Interviewer: A histidine sits on a helix of the target, a DUF3489 domain-containing protein from Sphingomonadales, with binder side chains gathered around it.

The target sequence is: MTDTTTVEAVPKEKRQTKASKVEALLARNAGATLEQMCEATGWQAHTCRAFMSGLRKKGREIVRETGKAGQSNYRFGAVKAATKAS

The starting minibinder, of 87 residues, is: SNYLSSREFERIRRETMKYFKMMSYPEDMADVAIDIYEYVTGRKLGRGRRRAYREVLRVLRRYGGFSSYGAMERAVREIIRIIMRYQ

Modelled complex:
Amino acid sequence: MTDTTTVEAVPKEKRQTKASKVEALLARNAGATLEQMCEATGWQAHTCRAFMSGLRKKGREIVRETGKAGQSNYRFGAVKAATKAS
Amino acid sequence: SNYLSSREFERIRRETMKYFKMMSYPEDMADVAIDIYEYVTGRKLGRGRRRAYREVLRVLRRYGGFSSYGAMERAVREIIRIIMRYQ
Repeated sequence: MTDTTTVEAVPKEKRQTKASKVEALLARNAGATLEQMCEATGWQAHTCRAFMSGLRKKGREIVRETGKAGQSNYRFGAVKAATKAS
Repeated sequence: SNYLSSREFERIRRETMKYFKMMSYPEDMADVAIDIYEYVTGRKLGRGRRRAYREVLRVLRRYGGFSSYGAMERAVREIIRIIMRYQ
């Protein structure tokens, strides 16, 4: 009997694919709402938030904007310019 | 409302501490704590969420991080009680 299933709800391979989806959404100029990230991944809200917190811990800036209805929209911040080339 | 079963309270506490062990940003931690509360209870804070967030964030910033598991547990228990007030 091969035991390829982890004890967690989401296999490691599927988590990496879902992580890429969240990162792609955050990379857009418009970013994404929490709901959009949850829909793309099947994750619960707190899982998506914790994932983003992990990205921040690894050095990624994530900007949060509060919409008119109190919802939050998230996107990666501008890459820190090493120069003022713009 | 202003009550939680012991089972719900302990589940929220355990889940919140699981995430807090891997997090260090109070703003994210405050949101995660509220999200876990809503997930376990099946109830949304709604209009009270903003006020709950601000109070939880103030608690987390006062701690400035956690020096021990015991300190984290005390903070999480306090945070759950705060969120309960805004349900």

How do they meet?

Designer: Every structure and binding outcome here comes from computed models of the complex, not from measurement. That histidine, His46, touches the binder's Tyr19, Val32, Asp35, Ile36 and Tyr39. Nearby, the target's Arg49, Arg56 and Arg64 pair with binder aspartates. Each design is compared with the reference, the best so far, and substitutions always refer to the binder.

Interviewer: What happens with p.Tyr19Ser and p.Tyr53Trp?

Designer: The design is predicted to bind far more weakly, with no reliable placement on the target. In the reference, Tyr19 on helix 1 lies against the target's His46 and Ala50, and Tyr53 on helix 3 hydrogen-bonds to its Arg64. Serine removes a ring and tryptophan a hydroxyl; either could matter.

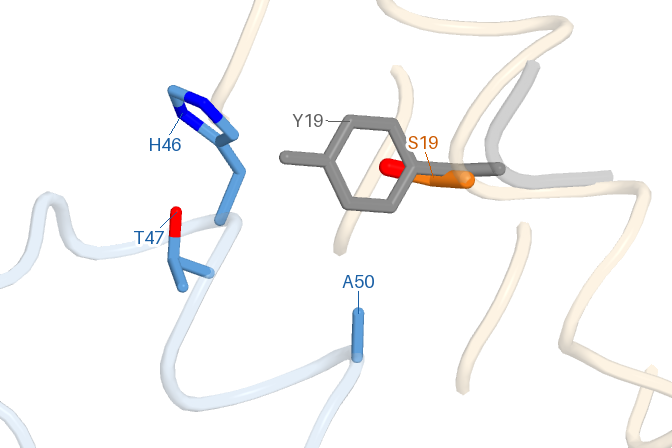
The substitution p.Tyr19Ser near the target's His46, Thr47 and Ala50, with the old side chain gray, the new one orange and target residues blue. These views use one predicted model apiece and draw its polar contacts as dashes; the text counts only contacts that most of the models share.

Interviewer: And p.Tyr25Asp with p.Asp31Glu?

Designer: The modelled interface deteriorates sharply, and the docking becomes uncertain. Tyr25, in a loop, rests against the target's Arg56 and Lys57 and hydrogen-bonds to the Arg56 backbone. Asp31, on helix 2, forms salt bridges with the target's Arg49 and Arg64. Glutamate keeps that charge, so I suspect the lost ring.

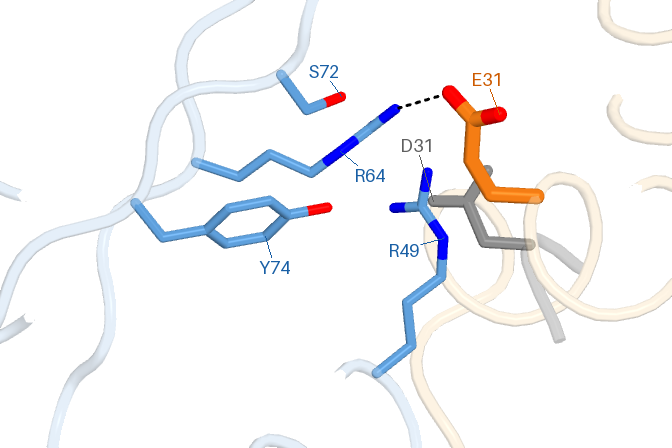
The substitution p.Asp31Glu with the target's Arg49, Arg64 and Tyr74.

Interviewer: What about p.Ser24Asp and p.Glu27Arg?

Designer: The modelled interaction gets weaker. Loop residue 24 goes from grazing the target's Lys57 to resting against it. On helix 2, Glu27 brushes the target's Arg64, whereas arginine finds no lasting partner. Reversing that charge near a basic surface may outweigh the added contact.

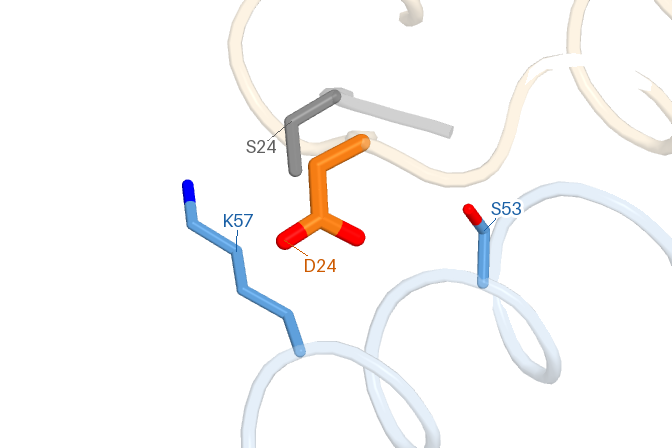
The substitution p.Ser24Asp with the target's Ser53 and Lys57.

Interviewer: How do p.Ser24Ala and p.Tyr53Glu fare?

Designer: This design is predicted to bind more tightly and becomes the reference. Ala24 settles against the target's Lys57, while Glu53 gives up the hydrogen bond to its Arg64 without a stable replacement. Extra negative charge may suit this surface, but the contacts don't establish which substitution helps.

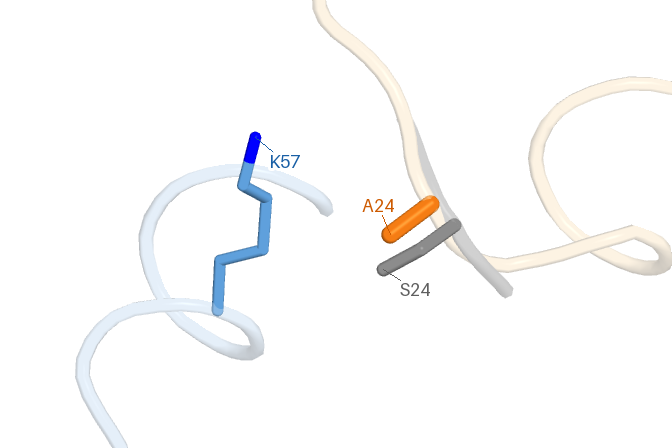
The substitution p.Ser24Ala beside the target's Lys57.

Interviewer: Next, p.Ile36Met and p.Arg49Thr?

Designer: The modelled interface deteriorates greatly, leaving no trustworthy arrangement. Ile36, on helix 2, touches the target's His46, and flexible methionine may fit less well. The binder's Arg49, on helix 3, lies near the target's own Arg49; any relief from removing that repulsion fails to rescue the design.

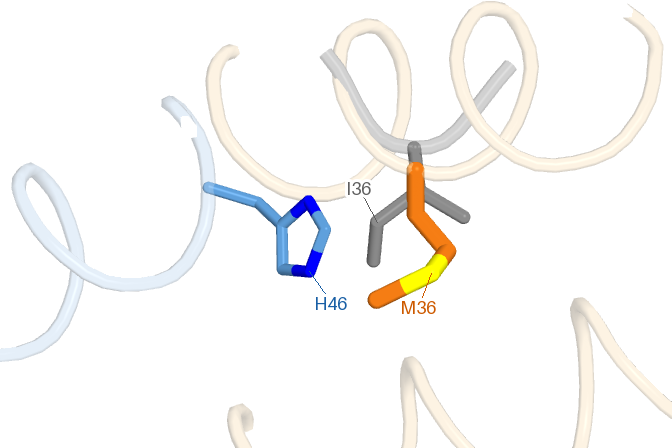
The substitution p.Ile36Met beside the target's His46.

Interviewer: What do p.Val32Leu and p.Ile36Leu do?

Designer: Predicted binding is much weaker. On helix 2, Leu32 extends valine's contact with the target's Arg49 to His46 and Ala50, and Leu36 still touches His46. Binder Met23 gains contact with the target's Ser53, and binder Glu53 pairs with Arg64. However, the binder's Tyr19 and Asp28 lose their hydrogen bonds to Thr47 and Ser53, respectively. The leucines may shift the helix out of its best fit.

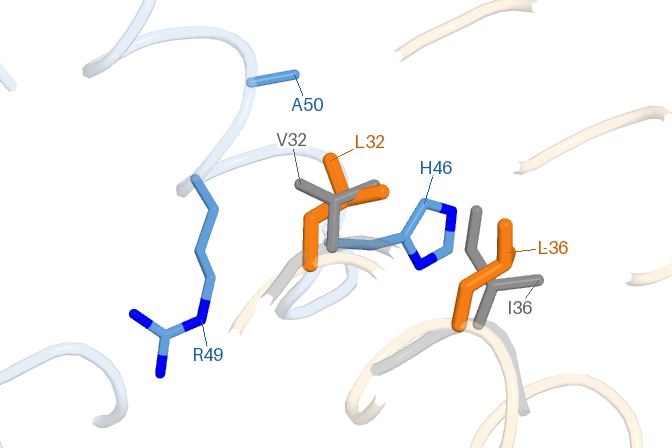
The substitutions p.Val32Leu and p.Ile36Leu with the target's His46, Arg49 and Ala50.

Interviewer: And p.Tyr25Leu together with p.Asp35Asn?

Designer: The modelled interaction gets far weaker, and the binder's position is unresolved. Leucine cannot supply Tyr25's hydroxyl for bonding to the target's Arg56 backbone. Asp35, on helix 2, lies against the target's Ala45, His46 and Arg49 and pairs with that arginine; asparagine stays polar but lacks the charge. Both losses are plausible causes.

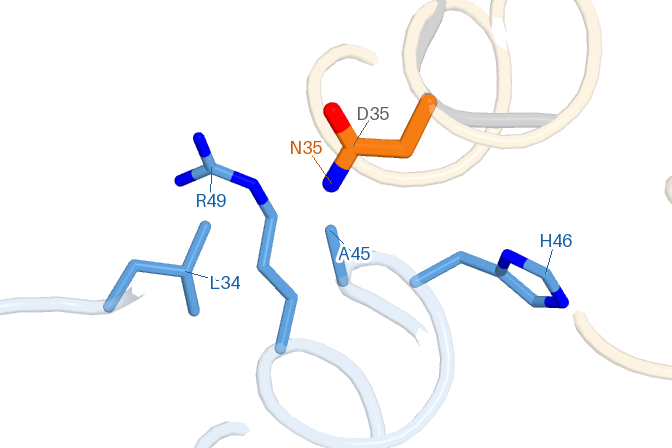
The substitution p.Asp35Asn, laid onto the reference pose, with the target's Leu34, Ala45, His46 and Arg49.

Interviewer: What comes of p.Lys21Ser and p.Asp35Leu?

Designer: The modelled interface improves, making this the reference. Residue 21, on helix 1, has no persistent contact either way. Leu35 loses the salt bridge but still meets the target's Ala45, His46 and Arg49, whose nonpolar parts probably suit it. Binder Asp28 now touches and pairs with that arginine, the binder's Arg49 no longer crowds it, and binder Tyr19 settles against Thr47. Leucine is the likelier contributor, though it isn't tested alone.

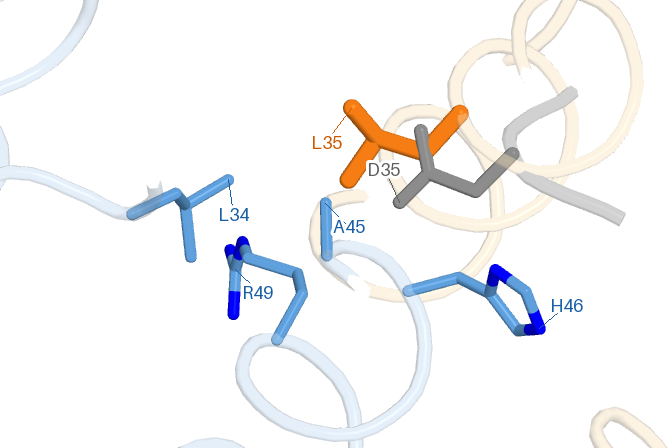
The substitution p.Asp35Leu with the target's Leu34, Ala45, His46 and Arg49.

Interviewer: How about p.Leu35Asp with p.Glu53Tyr?

Designer: It is predicted to bind much more weakly. Asp35 regains its salt bridge to the target's Arg49, but binder Asp28 loses that partner, and the two Arg49 side chains approach again. Binder Val32 leaves the target's Ala50. In this reference Glu53 pairs with the target's Arg64, while tyrosine holds nothing consistently. The restored bridge seems a poor trade.

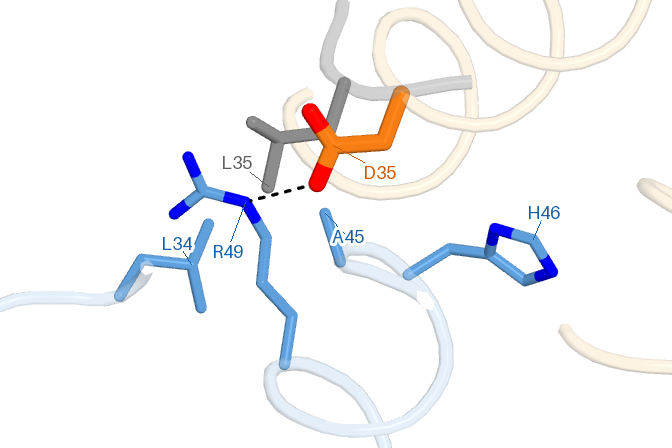
The substitution p.Leu35Asp with the target's Leu34, Ala45, His46 and Arg49.

Interviewer: What follows from p.Asp31Glu and p.Glu73Arg?

Designer: The modelled interaction gets stronger, and both enter the reference. Glu31 keeps the salt bridges to the target's Arg49 and Arg64, now lies against Arg64 and hydrogen-bonds to Tyr74, although binder Tyr19 eases away from Thr47. Residue 73, on helix 4, makes no sustained contact before or after. Glutamate's longer reach is the probable explanation, which also points to p.Tyr25Asp as the trouble in its earlier pairing.

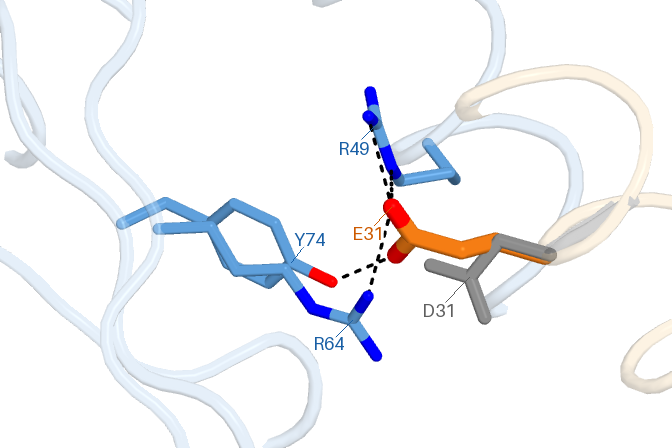
The substitution p.Asp31Glu with the target's Arg49, Arg64 and Tyr74.

Interviewer: And p.Ala24Asp with p.Val32Glu?

Designer: Predicted binding is far weaker, with no dependable docking. Ala24 only skims the target's Lys57 here, and an earlier design with Asp24 still docks. Val32 nestles against the target's Arg49 and Ala50, so burying a charge there looks the likelier cost, even beside an arginine.

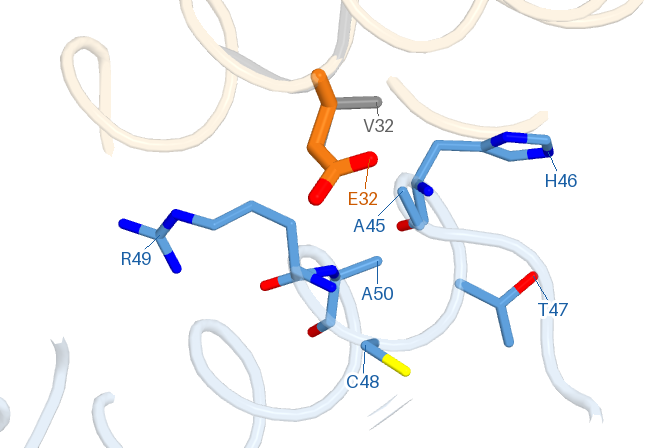
The substitution p.Val32Glu, laid onto the reference pose, with the target's His46, Arg49 and Ala50.

Interviewer: What about p.Leu35Gln and p.Arg50Gln?

Designer: The modelled interface deteriorates severely, and no clear complex emerges. In the reference, Leu35 reaches the target's Leu34 as well as Ala45, His46 and Arg49, a patch that may disfavor a polar amide. Arg50, on helix 3, leans on the target's Thr66, so shortening it could contribute.

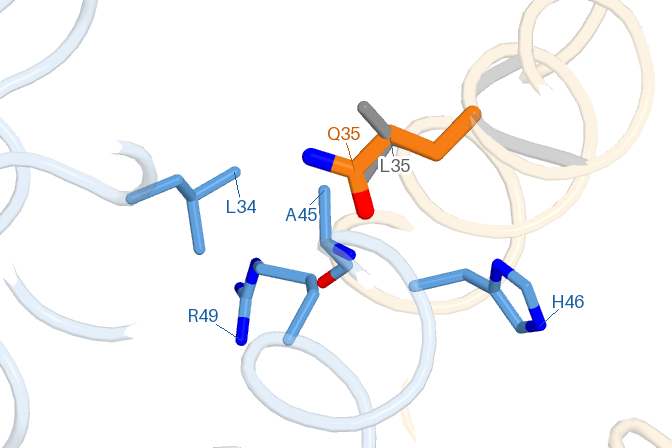
The substitution p.Leu35Gln, laid onto the reference pose, with the target's Leu34, Ala45, His46 and Arg49.

Interviewer: How do p.Leu35Asp and p.Glu53Tyr behave with the current reference?

Designer: Again the modelled interaction gets much weaker. Asp35 pairs with the target's Arg49 but retains close packing only with His46. Tyr53 forfeits the salt bridge to the target's Arg64, and binder Glu31 lies less snugly against that residue. As before, binder Asp28 loses the target's Arg49, and the binder's Arg49 moves near it.

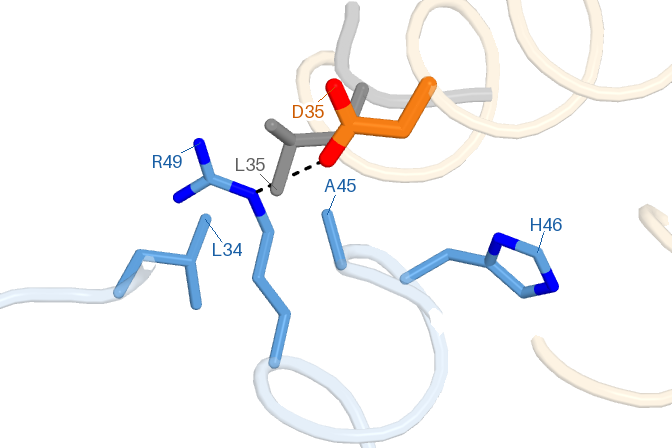
The substitution p.Leu35Asp with the target's Leu34, Ala45, His46 and Arg49.

Interviewer: What happens with p.Ala24Gln and p.Ile36Asn?

Designer: This design is predicted to bind far more weakly, and its placement is doubtful. Ala24 has just a glancing contact with the target's Lys57, whereas Ile36 sits against His46. Asparagine probably makes a poor replacement for that branched, nonpolar surface.

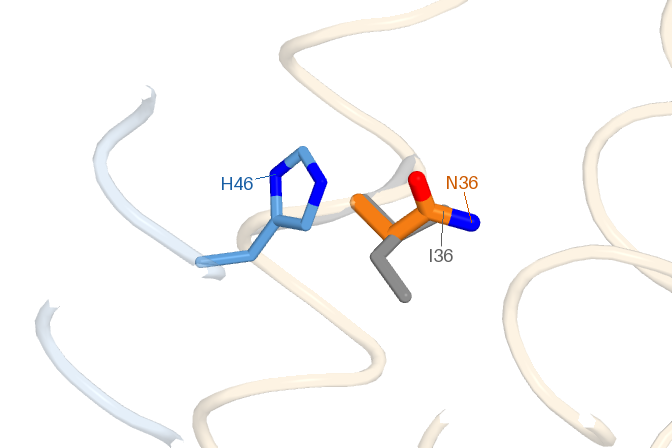
The substitution p.Ile36Asn, laid onto the reference pose, beside the target's His46.

Interviewer: And p.Leu35Asn with p.Arg47Asp?

Designer: The modelled interface deteriorates markedly, without a credible binding arrangement. Binder Arg47, in a loop, has no regular target partner, though reversing its charge could affect the fold. More directly, Asn35 offers neither leucine's hydrophobic surface nor aspartate's charge for the target's Arg49.

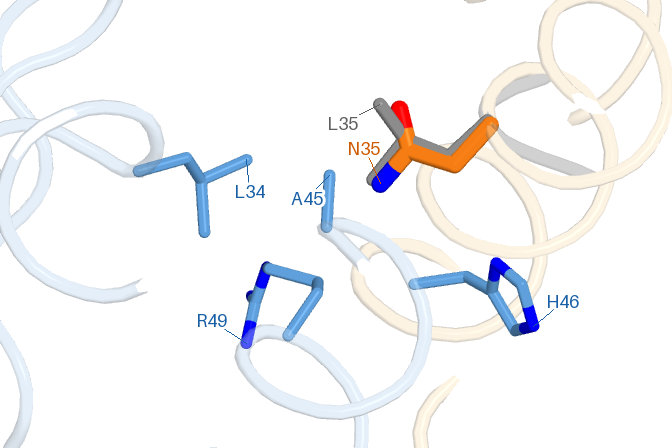
The substitution p.Leu35Asn, laid onto the reference pose, with the target's Leu34, Ala45, His46 and Arg49.

Interviewer: What do p.Tyr19Gln and p.Glu27Lys give?

Designer: A much weaker modelled interaction, with the binder's location unsettled. In the reference, Tyr19 covers the target's His46 and Ala50 and hydrogen-bonds to Thr47, while Glu27 pairs with the target's Arg56. Glutamine lacks the ring, and lysine would turn attraction into repulsion; their effects can't be separated.

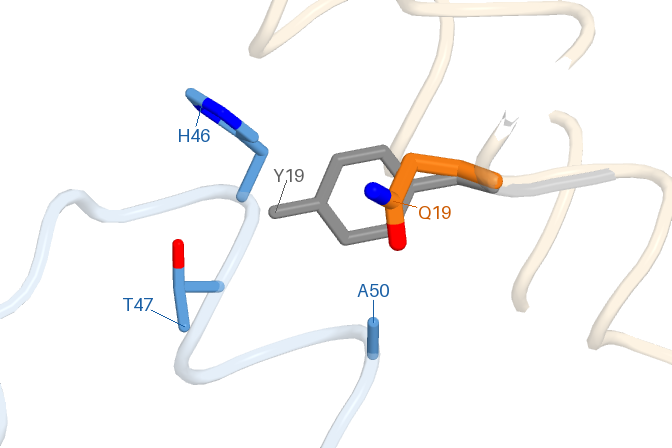
The substitution p.Tyr19Gln, laid onto the reference pose, with the target's His46, Thr47 and Ala50.

Interviewer: How about p.Tyr25Leu and p.Leu35Ala?

Designer: Binding is predicted to be far weaker, and no convincing complex forms. Leucine lacks the ring and hydroxyl that Tyr25 presents to the target's Arg56 and Lys57. Alanine is probably too short to span the patch from the target's Leu34 to Arg49. Staying nonpolar appears insufficient for at least one position.

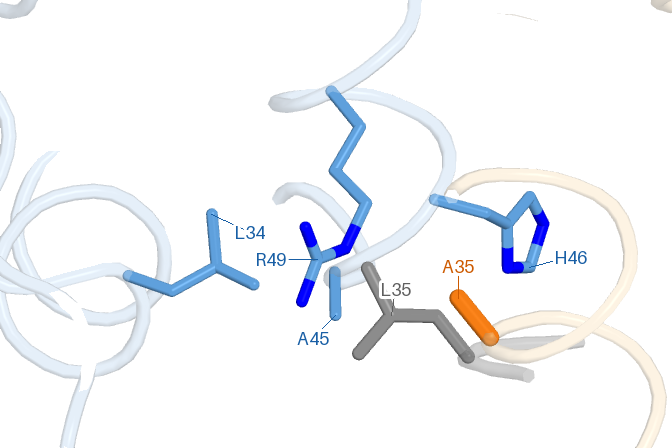
The substitution p.Leu35Ala with the target's Leu34, Ala45, His46 and Arg49.

Interviewer: Which design comes out best?

Designer: The one carrying p.Lys21Ser, p.Ser24Ala, p.Asp31Glu, p.Asp35Leu, p.Tyr53Glu and p.Glu73Arg. It is predicted to bind far more tightly than the starting design, with a confidently modelled interface.

Its sequence is: SNYLSSREFERIRRETMKYFSMMAYPEDMAEVAILIYEYVTGRKLGRGRRRAEREVLRVLRRYGGFSSYGAMRRAVREIIRIIMRYQ

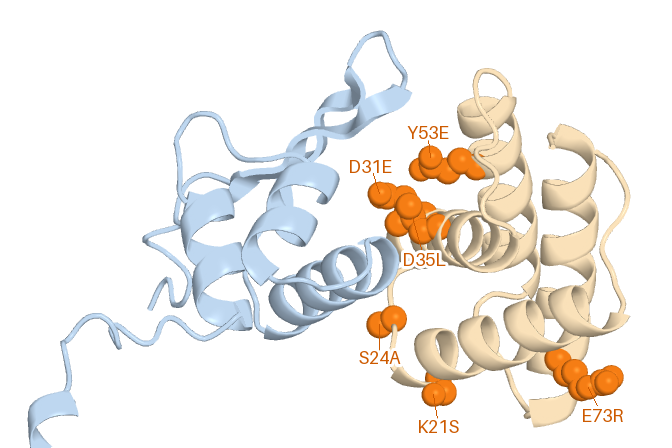
The whole final complex, with the target pale blue, the binder pale orange and side chains that differ from the start as orange spheres.

Interviewer: So what does this target want from a binder?

Designer: The predictions favor close nonpolar packing around the target's His46, bordered by acids that meet its arginines. On the binder, that means Val32, Leu35 and Ile36, flanked by the rings of Tyr19 and Tyr39, although Tyr39 is never varied. Tyr25 supplies a ring and a hydrogen bond at the target's Arg56 and Lys57.

Among the binder's acids, Glu27 pairs with the target's Arg56, Asp28 with Arg49 and Arg56, Glu31 with Arg49 and Arg64, and Glu53 with Arg64. Glutamate at 31 also reaches the target's Tyr74.

Since every substitution comes with a partner, the warnings are inferences. The predictions favor keeping the tyrosines at 19 and 25, and avoiding positive charge at 27, polar or reshaped side chains at 32 and 36, and small or polar ones at 35, even an aspartate that makes a salt bridge.